The target is an S-protein homolog from Saponaria officinalis.

Target sequence: MNSYKKINAFILTLFLLSNVFITSSCSSSIQDNNDVSKVVPNLHFCYSLMPNTLIHIANYLNQGAALTVHCKSKDDDLGTQILDFGRYFEFRFKPNFWGTTLFYCDFSWSGGKQHIDIYKYKRDLHRCCDNCVWNVDNMGMHGINKFTIKSDVEFTWNTTI

Starting antibody Fv, numbered sequentially along each chain: VH: QVQLVQSGAEVKKPGSSVKVSCKASGGTFEKYYISWVRQAPGQGLEWMGGIIPSAHFINYAQKFQGRVTITADESTSTAYMELSSLRSEDTAVYYCARDLLWWIFDDGDAIWGQGTMVTVSS VL: DIQMTQSPSTLSASVGDRVTITCRASQSISDKLAWYQQKPGKAPKLLIYKADKLESGVPSRFSGSGSGTEFTLTISSLQPDDFATYYCQQYDFIPYTFGGGTKVEIK

This is the structural model for those sequences.
């Protein structure tokens, strides 16, 4: 745990001390185009490549609907959670060194069900960093970007019986 | 009826820190986005950052990155903003504001604290 | 950062006048714009959210319009209580940013 943090901080420090890497990833994109509207890629980066990561899943389904959530990884089964309106389920982990950490969840309620990847390292590291918030409503599952505070990953319900 | 009540006015010396509190009463606190906004005398409004307490979901305006720390205590329904290395231009009224489920419903039910005057002078 | 340009900075008007305040964003913010009223020594009060939605308890003489980059606050018939400073705010992207304000004064 501590050596992971030291290594990550050291790698991040090397990138900051190397002006070429920092300038290439951020400043040159904006300066080269001279037009902020052309900077489509996410310019936000997590402070660490292996942050202590919190997944937060909240139930905002319409009145009276309970949400059933069952999350797993390759090595962990987090058990079945039943969430009343406004309740949440959360768990913490540290992404693996290889950048392949994956958690997936089965969601169900009276109006539908769905299986989603709640966390994928390549998708989520620089999108939600160390706090990946998911809001669940009648329209689906909405992943919140930490840097824009907008939903940027969305899944809809499967309503087949 | 939900209210946000802030700590009292403070007079600080340059180089010191100030910690302003924002207590929610009459409703739930921890699942809402709580913003901090300041207003220098005779000036406009400037967003500093915010927090969703239950998710530890914290954001800072880049201008204040490294000087501002936003925290919350769910057991007391209180948010905090601490600004360090104070300068005379940090003299302002500091507000907290709560928004109900802002990113899902966007229903505009913003509730503001009364403001906290922070004066930085030698 | 999204710059919010508000005009006019000061506006002199009489009771009963129709008042229009304009706000421009440096990039599209879709409909994520709020209008606030502020009186001296008081916290801002939300008037309009989502560009055109009237906040509960706000008089119907206030209205908002616009989307994308151009937005307007209108007071259809100015009342004595409406002499204040008005701010627009975008809340589409952090940092949230405010217009410079419009002070509405008695003519």
């Amino acid at each position: 745990m501590n050596s992971y943090k030291k290594i990550n901080a050291f790698i991040l420090t090397l990138f900051l001390l190397s002006n070429v890497f920092i300038t290439s990833s951020c400043s040159s994109s904006i300066q080269d185009n001279n037009d902020v509207s052309k900077v489509v890629p996410n310019l936000h980066f997590c402070y660490s490549l292996m942050p202590n990561t919190l997944i937060h899943i909240a139930n905002y389904l319409n009145q009276g609907a309970a949400l059933t959530v069952h999350c797993k990884s390759k090595d962990d089964d987090l058990g079945t959670q039943i969430l009343d309106f406004g309740r949440y389920f959360e768990f913490r982990f540290k992404p693996n060194f290889w950048g392949t950490t994956l958690f997936y969840c089965d969601f169900s309620w009276s109006g539908g069900k769905q299986h989603i990847d709640i966390y994928k390292y390549k998708r989520d590291l620089h999108r939600c960093c160390d706090n990946c918030v998911w809001n669940v409503d009648n329209m689906g599952m909405h992943g919140i970007n930490k840097f824009t505070i907008k939903s940027d990953v969305e899944f809809t319900w499967n309503t087949t019986i | 009826q939900v209210q946000l009540v802030q700590s009292g006015a403070e007079v600080k010396k340059p180089g010191s820190s100030v910690k302003v509190s924002c207590k929610a009463s009459g409703g739930t606190f921890e699942k809402y986005y709580i913003s901090w906004v300041r207003q220098a005398p005779g000036q406009g409004l400037e967003w500093m950052g915010g927090i969703i307490p239950s998710a530890h979901f914290i954001n800072y305006a880049q201008k204040f990155q490294g000087r501002v720390t936003i925290t919350a205590d769910e057991s007391t329904s209180t948010a905090y903003m601490e600004l360090s290395s104070l300068r005379s231009e940090d003299t302002a009224v500091y507000y907290c504001a709560r928004d109900l489920l802002w990113w899902i419903f966007d229903d505009g039910d913003a509730i503001w604290g009364q403001g906290t005057m922070v004066t930085v002078s030698s | 950062d999204i710059q919010m340009t508000q005009s006019p900075s000061t506006l002199s008007a009489s009771v009963g006048d129709r008042v229009t305040i304009t706000c421009r964003a440096s990039q599209s913010i879709s409909d994520k714009l709020a209008w606030y009223q502020q009186k001296p020594g008081k916290a801002p009060k939300l008037l309009i959210y989502k560009a055109d939605k009237l906040e509960s308890g706000v008089p119907s003489r206030f209205s908002g319009s616009g989307s994308g980059t151009e937005f307007t606050l209108t007071i259809s018939s100015l009342q004595p209580d409406d002499f204040a400073t008005y701010y627009c705010q975008q809340y589409d992207f952090i940092p949230y940013t405010f217009g410079g304000g419009t002070k509405v004064e008695i003519k």

The structures and changes in binding described here are computed predictions, and none has been measured.

## Mutant 1: heavy-chain 56

Threonine in place of heavy-chain His56 is worth a look, because it is predicted to improve binding. Both residues hydrogen-bond through the backbone to target Asn131, so that link does not need the histidine ring. The smaller side chain may let this loop, CDR-H2, settle more closely. The pose shifts: heavy-chain Phe57 reaches target Asn131, heavy-chain Ile58 gains a backbone hydrogen bond to target Lys146, and heavy-chain Lys31 meets target Tyr60. Heavy-chain Trp103 meanwhile leaves target Asn135 and Ile144. This mutant becomes the baseline.

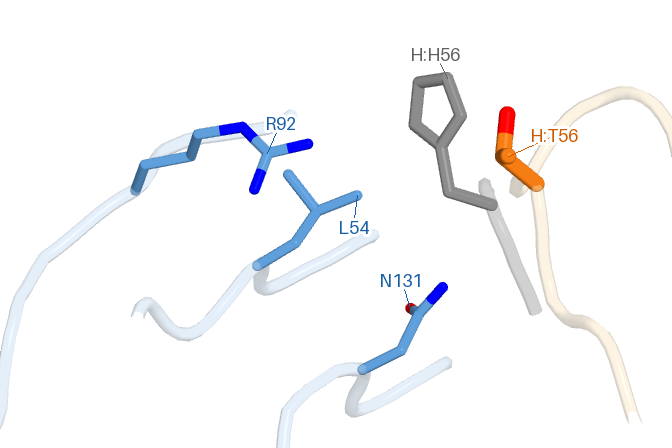
Threonine (orange) in place of heavy-chain His56 (gray), with target Leu54, Arg92 and Asn131 (blue). Only one of the repeated predictions is pictured each time, with dashes for its possible hydrogen bonds; a bond that most other predictions lack is treated as absent in the text.

## Mutant 2: heavy-chain 55, light-chain 27

With tryptophan in place of heavy-chain Ala55 and asparagine in place of light-chain Gln27, there is reason to expect much weaker binding. No reliable pose emerges. In the baseline, Ala55 nestles against target His56 and Val133 and makes a backbone hydrogen bond to target Asn131, whereas Gln27 only grazes target Asn42. Crowding by the bulky indole is the likelier cause, although the mutations are not tested separately. The baseline stands.

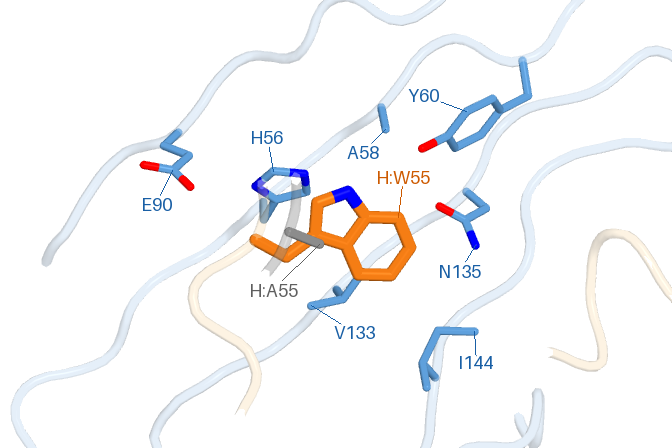
Tryptophan in place of heavy-chain Ala55, with target residues including His56, Tyr60 and Val133.

## Mutant 3: heavy-chain 52, light-chain 92

Swapped into the baseline, serine in place of heavy-chain Ile52 and glutamate in place of light-chain Asp92 impair predicted binding. The longer acid keeps the backbone hydrogen bond to target Lys150 and adds a salt bridge to it. However, the pose shifts, and heavy-chain Ala55 loses its hold on target His56 and Asn131. Neither residue at position 52 touches the target consistently, so isoleucine may support CDR-H2 from within. Neither mutation is kept.

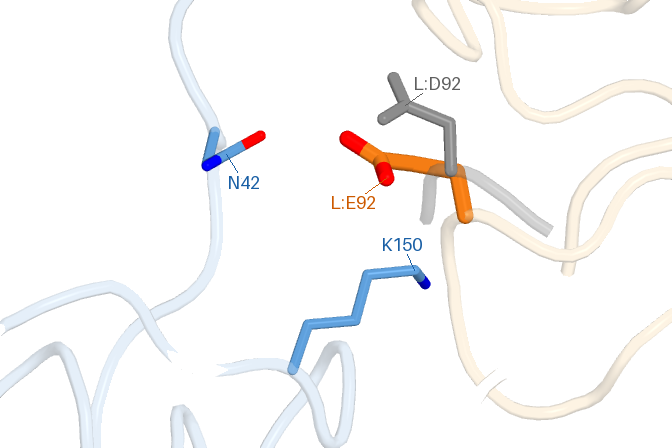
Glutamate in place of light-chain Asp92, with target Asn42 and Lys150.

## Mutant 4: heavy-chain 57

The mutant with leucine in place of heavy-chain Phe57 seems, in the model, to bind less strongly than the baseline. The phenyl ring lies across target Asn131, Val133, Ile144 and Lys146, and leucine retains only Val133. The pose moves, and the backbone hydrogen bonds from heavy-chain Ile58 to target Lys146 and from light-chain Tyr91 to target Lys150 disappear. Leucine is also hydrophobic, but apparently lacks the breadth to cover this patch. Phe57 stays.

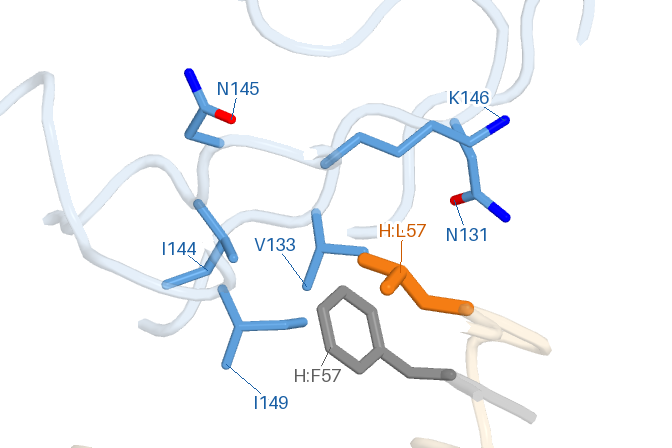
Leucine in place of heavy-chain Phe57, with target residues including Asn131, Val133, Ile144 and Lys146.

## Mutant 5: heavy-chain 105, light-chain 94

Leucine in place of heavy-chain Phe105, paired with valine in place of light-chain Ile94, is worth a look, because it is predicted to impair binding. Phe105 rests on target Tyr60, which leucine fails to engage steadily. Valine, a carbon shorter than isoleucine, still touches target Ile149 but no longer packs against target Phe147. Each mutation gives up contact with an aromatic ring, and either could explain the result. The baseline is unchanged.

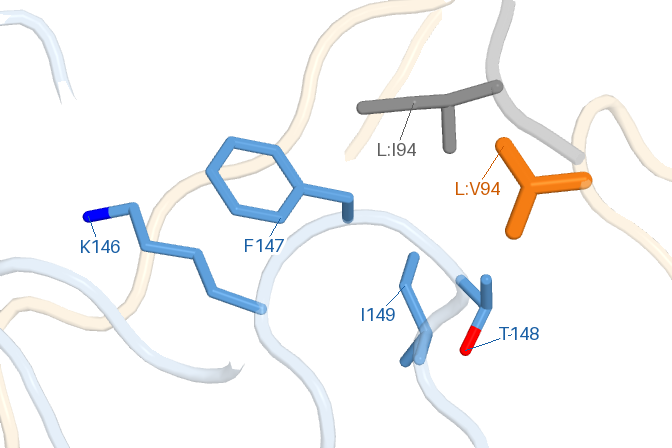
Valine in place of light-chain Ile94, with target Lys146, Phe147, Thr148 and Ile149.

## Mutant 6: heavy-chain 102, light-chain 32

With serine in place of heavy-chain Trp102 and tyrosine in place of light-chain Lys32, there is reason to expect stronger binding. Position 102 has no lasting target contact before or after, and position 32 lies against target Lys150 in both designs. Tyrosine removes a positive charge from beside that lysine and offers a flat ring for its aliphatic stem. This is a plausible benefit, but the serine may contribute too. Both mutations enter the baseline.

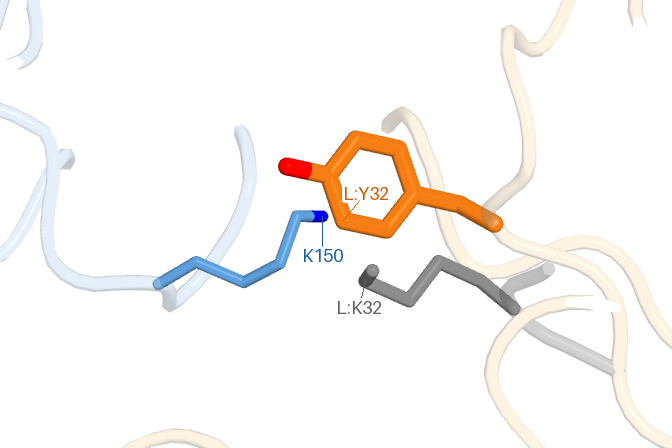
Tyrosine in place of light-chain Lys32, with target Lys150.

## Mutant 7: heavy-chain 33 and 56

Swapped into the baseline, serine in place of heavy-chain Tyr33 and proline in place of heavy-chain Thr56 sharply impair predicted binding. The complex cannot be modelled with confidence. Tyr33 ordinarily covers target Ile149, which serine is probably too short to reach. Proline restricts the backbone and lacks an amide hydrogen, so it could disturb the hydrogen bond from position 56 to target Asn131. Either may be responsible, and both are dropped.

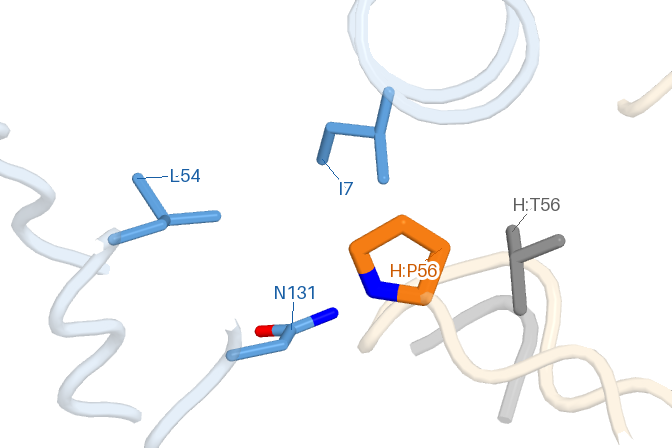
Proline in place of heavy-chain Thr56, with target Ile7, Leu54 and Asn131.

## Mutant 8: heavy-chain 55, light-chain 91

The mutant with glutamate in place of heavy-chain Ala55 and tryptophan in place of light-chain Tyr91 seems, by prediction, to bind far less strongly than the baseline. It has no dependable pose. Glutamate brings bulk and charge to alanine's seat against target His56 and Val133, near the acidic target Glu90. Tryptophan could displace the backbone hydrogen bond from position 91 to target Lys150. Together with mutant 2, this suggests limited room at position 55, though neither isolates it. The baseline holds.

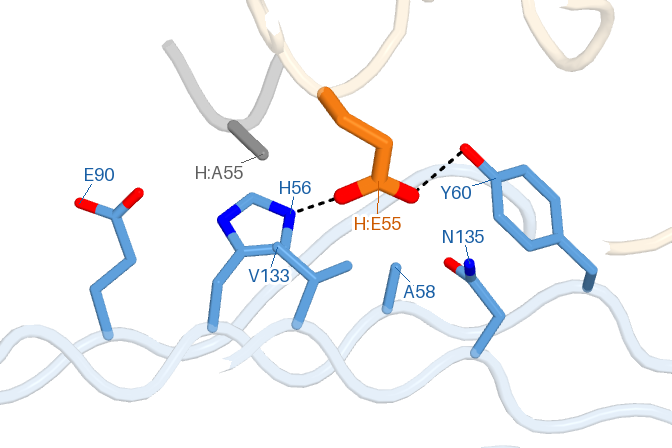
Glutamate in place of heavy-chain Ala55, with target residues including His56, Glu90 and Val133.

## Mutant 9: heavy-chain 33 and 54

Aspartate in place of heavy-chain Tyr33, with proline in place of heavy-chain Ser54, is worth a look, because it is predicted to impair binding severely. The model finds no convincing arrangement. Aspartate substitutes a short, charged group for the ring on hydrophobic target Ile149, and proline may distort the turn where Ser54 meets target Tyr88. Loss of Tyr33 is shared with mutant 7, but so is a new proline, leaving the cause unresolved. Neither mutation is retained.

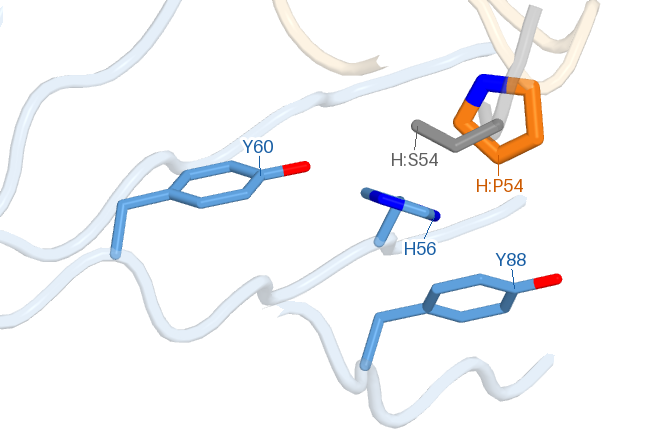
Proline in place of heavy-chain Ser54, laid onto the baseline pose, with target His56, Tyr60 and Tyr88.

## Mutant 10: heavy-chain 57 and 104

With leucine in place of both heavy-chain Phe57 and heavy-chain Ile104, there is reason to expect weaker binding. Here Leu57 keeps target Asn131, Val133 and Lys146 but misses Ile144. Heavy-chain Ile58 again loses its hydrogen bond, and heavy-chain Asn59 comes away from target Ile149. Position 104 gives up only a glancing touch on target Asn135. As mutant 4 suggests, removing the phenyl ring may be explanation enough. The baseline remains.

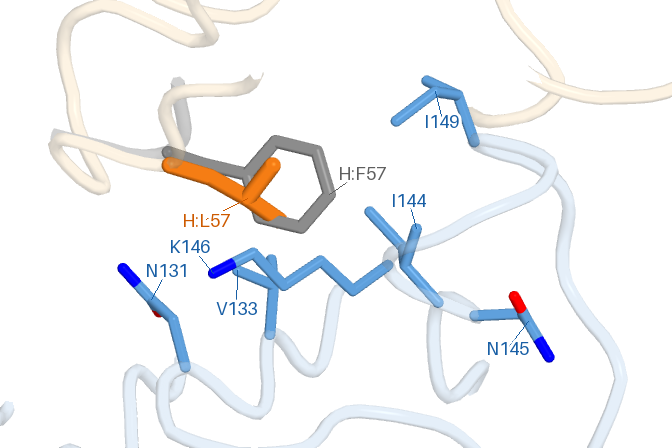
Leucine in place of heavy-chain Phe57, with target residues including Val133, Ile144, Lys146 and Ile149.

## Mutant 11: light-chain 94

Swapped into the baseline, leucine in place of light-chain Ile94 impairs predicted binding. Its own contacts do not show why: both isomers pack against target Phe147 and Ile149 and form a backbone-to-backbone hydrogen bond with Phe147. Moving the branch point may nudge the neighbours, since the pose shifts, heavy-chain Asn59 leaves target Ile149, and light-chain Tyr96 loses its hydrogen bond to target Thr148. A salt bridge gained between light-chain Asp92 and target Lys150 does not compensate. Ile94 is kept.

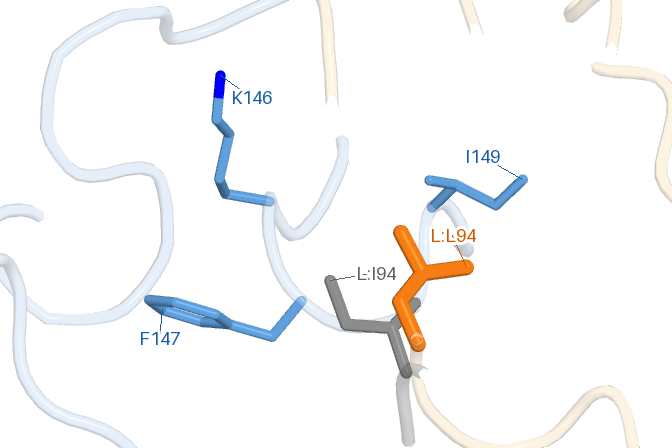
Leucine in place of light-chain Ile94, with target Lys146, Phe147 and Ile149.

## Mutant 12: heavy-chain 54 and 57

The mutant with alanine in place of heavy-chain Ser54 and leucine in place of heavy-chain Phe57 seems, as modelled, to bind less strongly than the baseline. Serine sits against target Tyr88, whereas alanine merely brushes it and target His56, Tyr60 and Glu90. Leu57 once more misses target Ile144, the heavy-chain Ile58 hydrogen bond breaks, and both heavy-chain Asn59 and light-chain Ile94 slip off target Ile149. Because Leu57 is unfavorable alone, little can be concluded about alanine. Both are set aside.

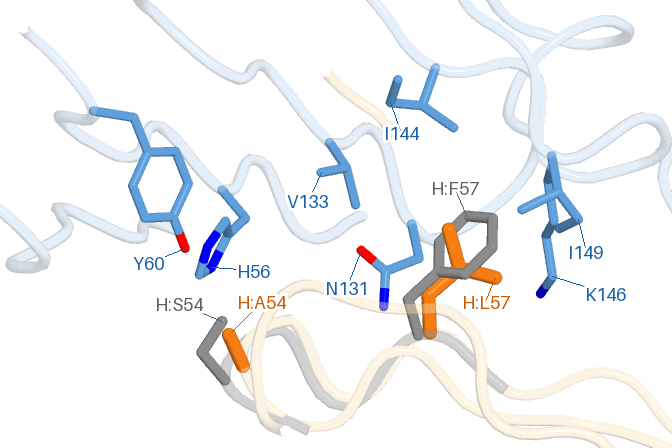
Leucine in place of heavy-chain Phe57 and alanine in place of heavy-chain Ser54, with target residues including His56, Tyr60, Val133 and Ile144.

## Mutant 13: heavy-chain 57

Valine in place of heavy-chain Phe57 is worth a look, because it is predicted to impair binding greatly. Of the ring's target partners, only Asn131 remains. Heavy-chain Ser54, Ile58 and Asn59 also lose contacts with target Tyr88, Lys146 and Ile149, respectively. The decline from phenylalanine through leucine to valine suggests that a large side chain both covers the hydrophobic patch and steadies the surrounding loop. Phe57 is retained.

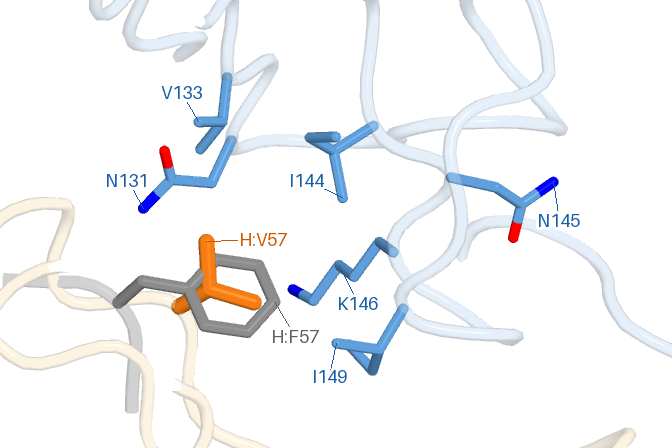
Valine in place of heavy-chain Phe57, with target residues including Asn131, Val133, Ile144 and Lys146.

## Mutant 14: heavy-chain 103, light-chain 96

With glycine in place of heavy-chain Trp103 and phenylalanine in place of light-chain Tyr96, there is reason to expect stronger binding. Glycine surrenders the indole's contacts with target Ile149 and Lys150. Phenylalanine stays on target Ile149 but lacks the hydroxyl that bonded to the backbone of target Thr148. These losses do not explain the gain. Trp103 changes partners between mutants and may never fit well, or a less polar ring at position 96 may suit Ile149. Both mutations are carried forward.

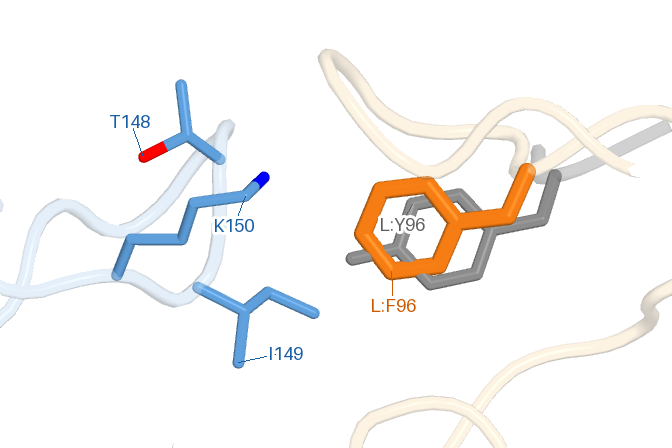
Phenylalanine in place of light-chain Tyr96, with target Thr148, Ile149 and Lys150.

## The resulting design

Mutant 14 is the best design overall, with a confidently modelled interface and far better predicted binding than the start. It carries heavy-chain Thr56, Ser102 and Gly103, and light-chain Tyr32 and Phe96.

Final sequence: VH: QVQLVQSGAEVKKPGSSVKVSCKASGGTFEKYYISWVRQAPGQGLEWMGGIIPSATFINYAQKFQGRVTITADESTSTAYMELSSLRSEDTAVYYCARDLLSGIFDDGDAIWGQGTMVTVSS VL: DIQMTQSPSTLSASVGDRVTITCRASQSISDYLAWYQQKPGKAPKLLIYKADKLESGVPSRFSGSGSGTEFTLTISSLQPDDFATYYCQQYDFIPFTFGGGTKVEIK

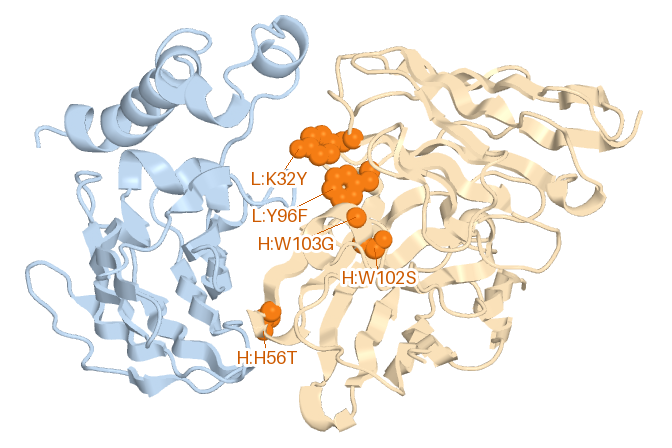
The final complex, with the target pale blue, the antibody pale orange and side chains that differ from the start as orange spheres.

## What the target asks of a binder

The predictions favor a broad aromatic ring at heavy-chain 57, spread over target Val133, Ile144 and Lys146. Around it, they favor small residues at heavy-chain 54 to 56, particularly threonine over histidine at 56, with CDR-H2 backbone hydrogen bonds to target Asn131 and Lys146.

On the target loop from Phe147 to Lys150, the favored design surrounds Ile149 with nonpolar surface from heavy-chain Tyr33, Phe57 and Leu101 and light-chain Ile94 and Phe96. Light-chain 94 prefers isoleucine to leucine, and probably to valine. Target Lys150 is met by light-chain Tyr32 and by backbone hydrogen bonds from light-chain Tyr91 and Asp92. Adding a salt bridge there does not ensure better predicted binding, and the tryptophans at heavy-chain 102 and 103 appear dispensable.

The clearest change to avoid is shrinking heavy-chain Phe57. On the less certain evidence of paired mutations, the predictions also disfavor bulk or negative charge at heavy-chain 55, proline at heavy-chain 54 or 56, and short polar residues at heavy-chain 33.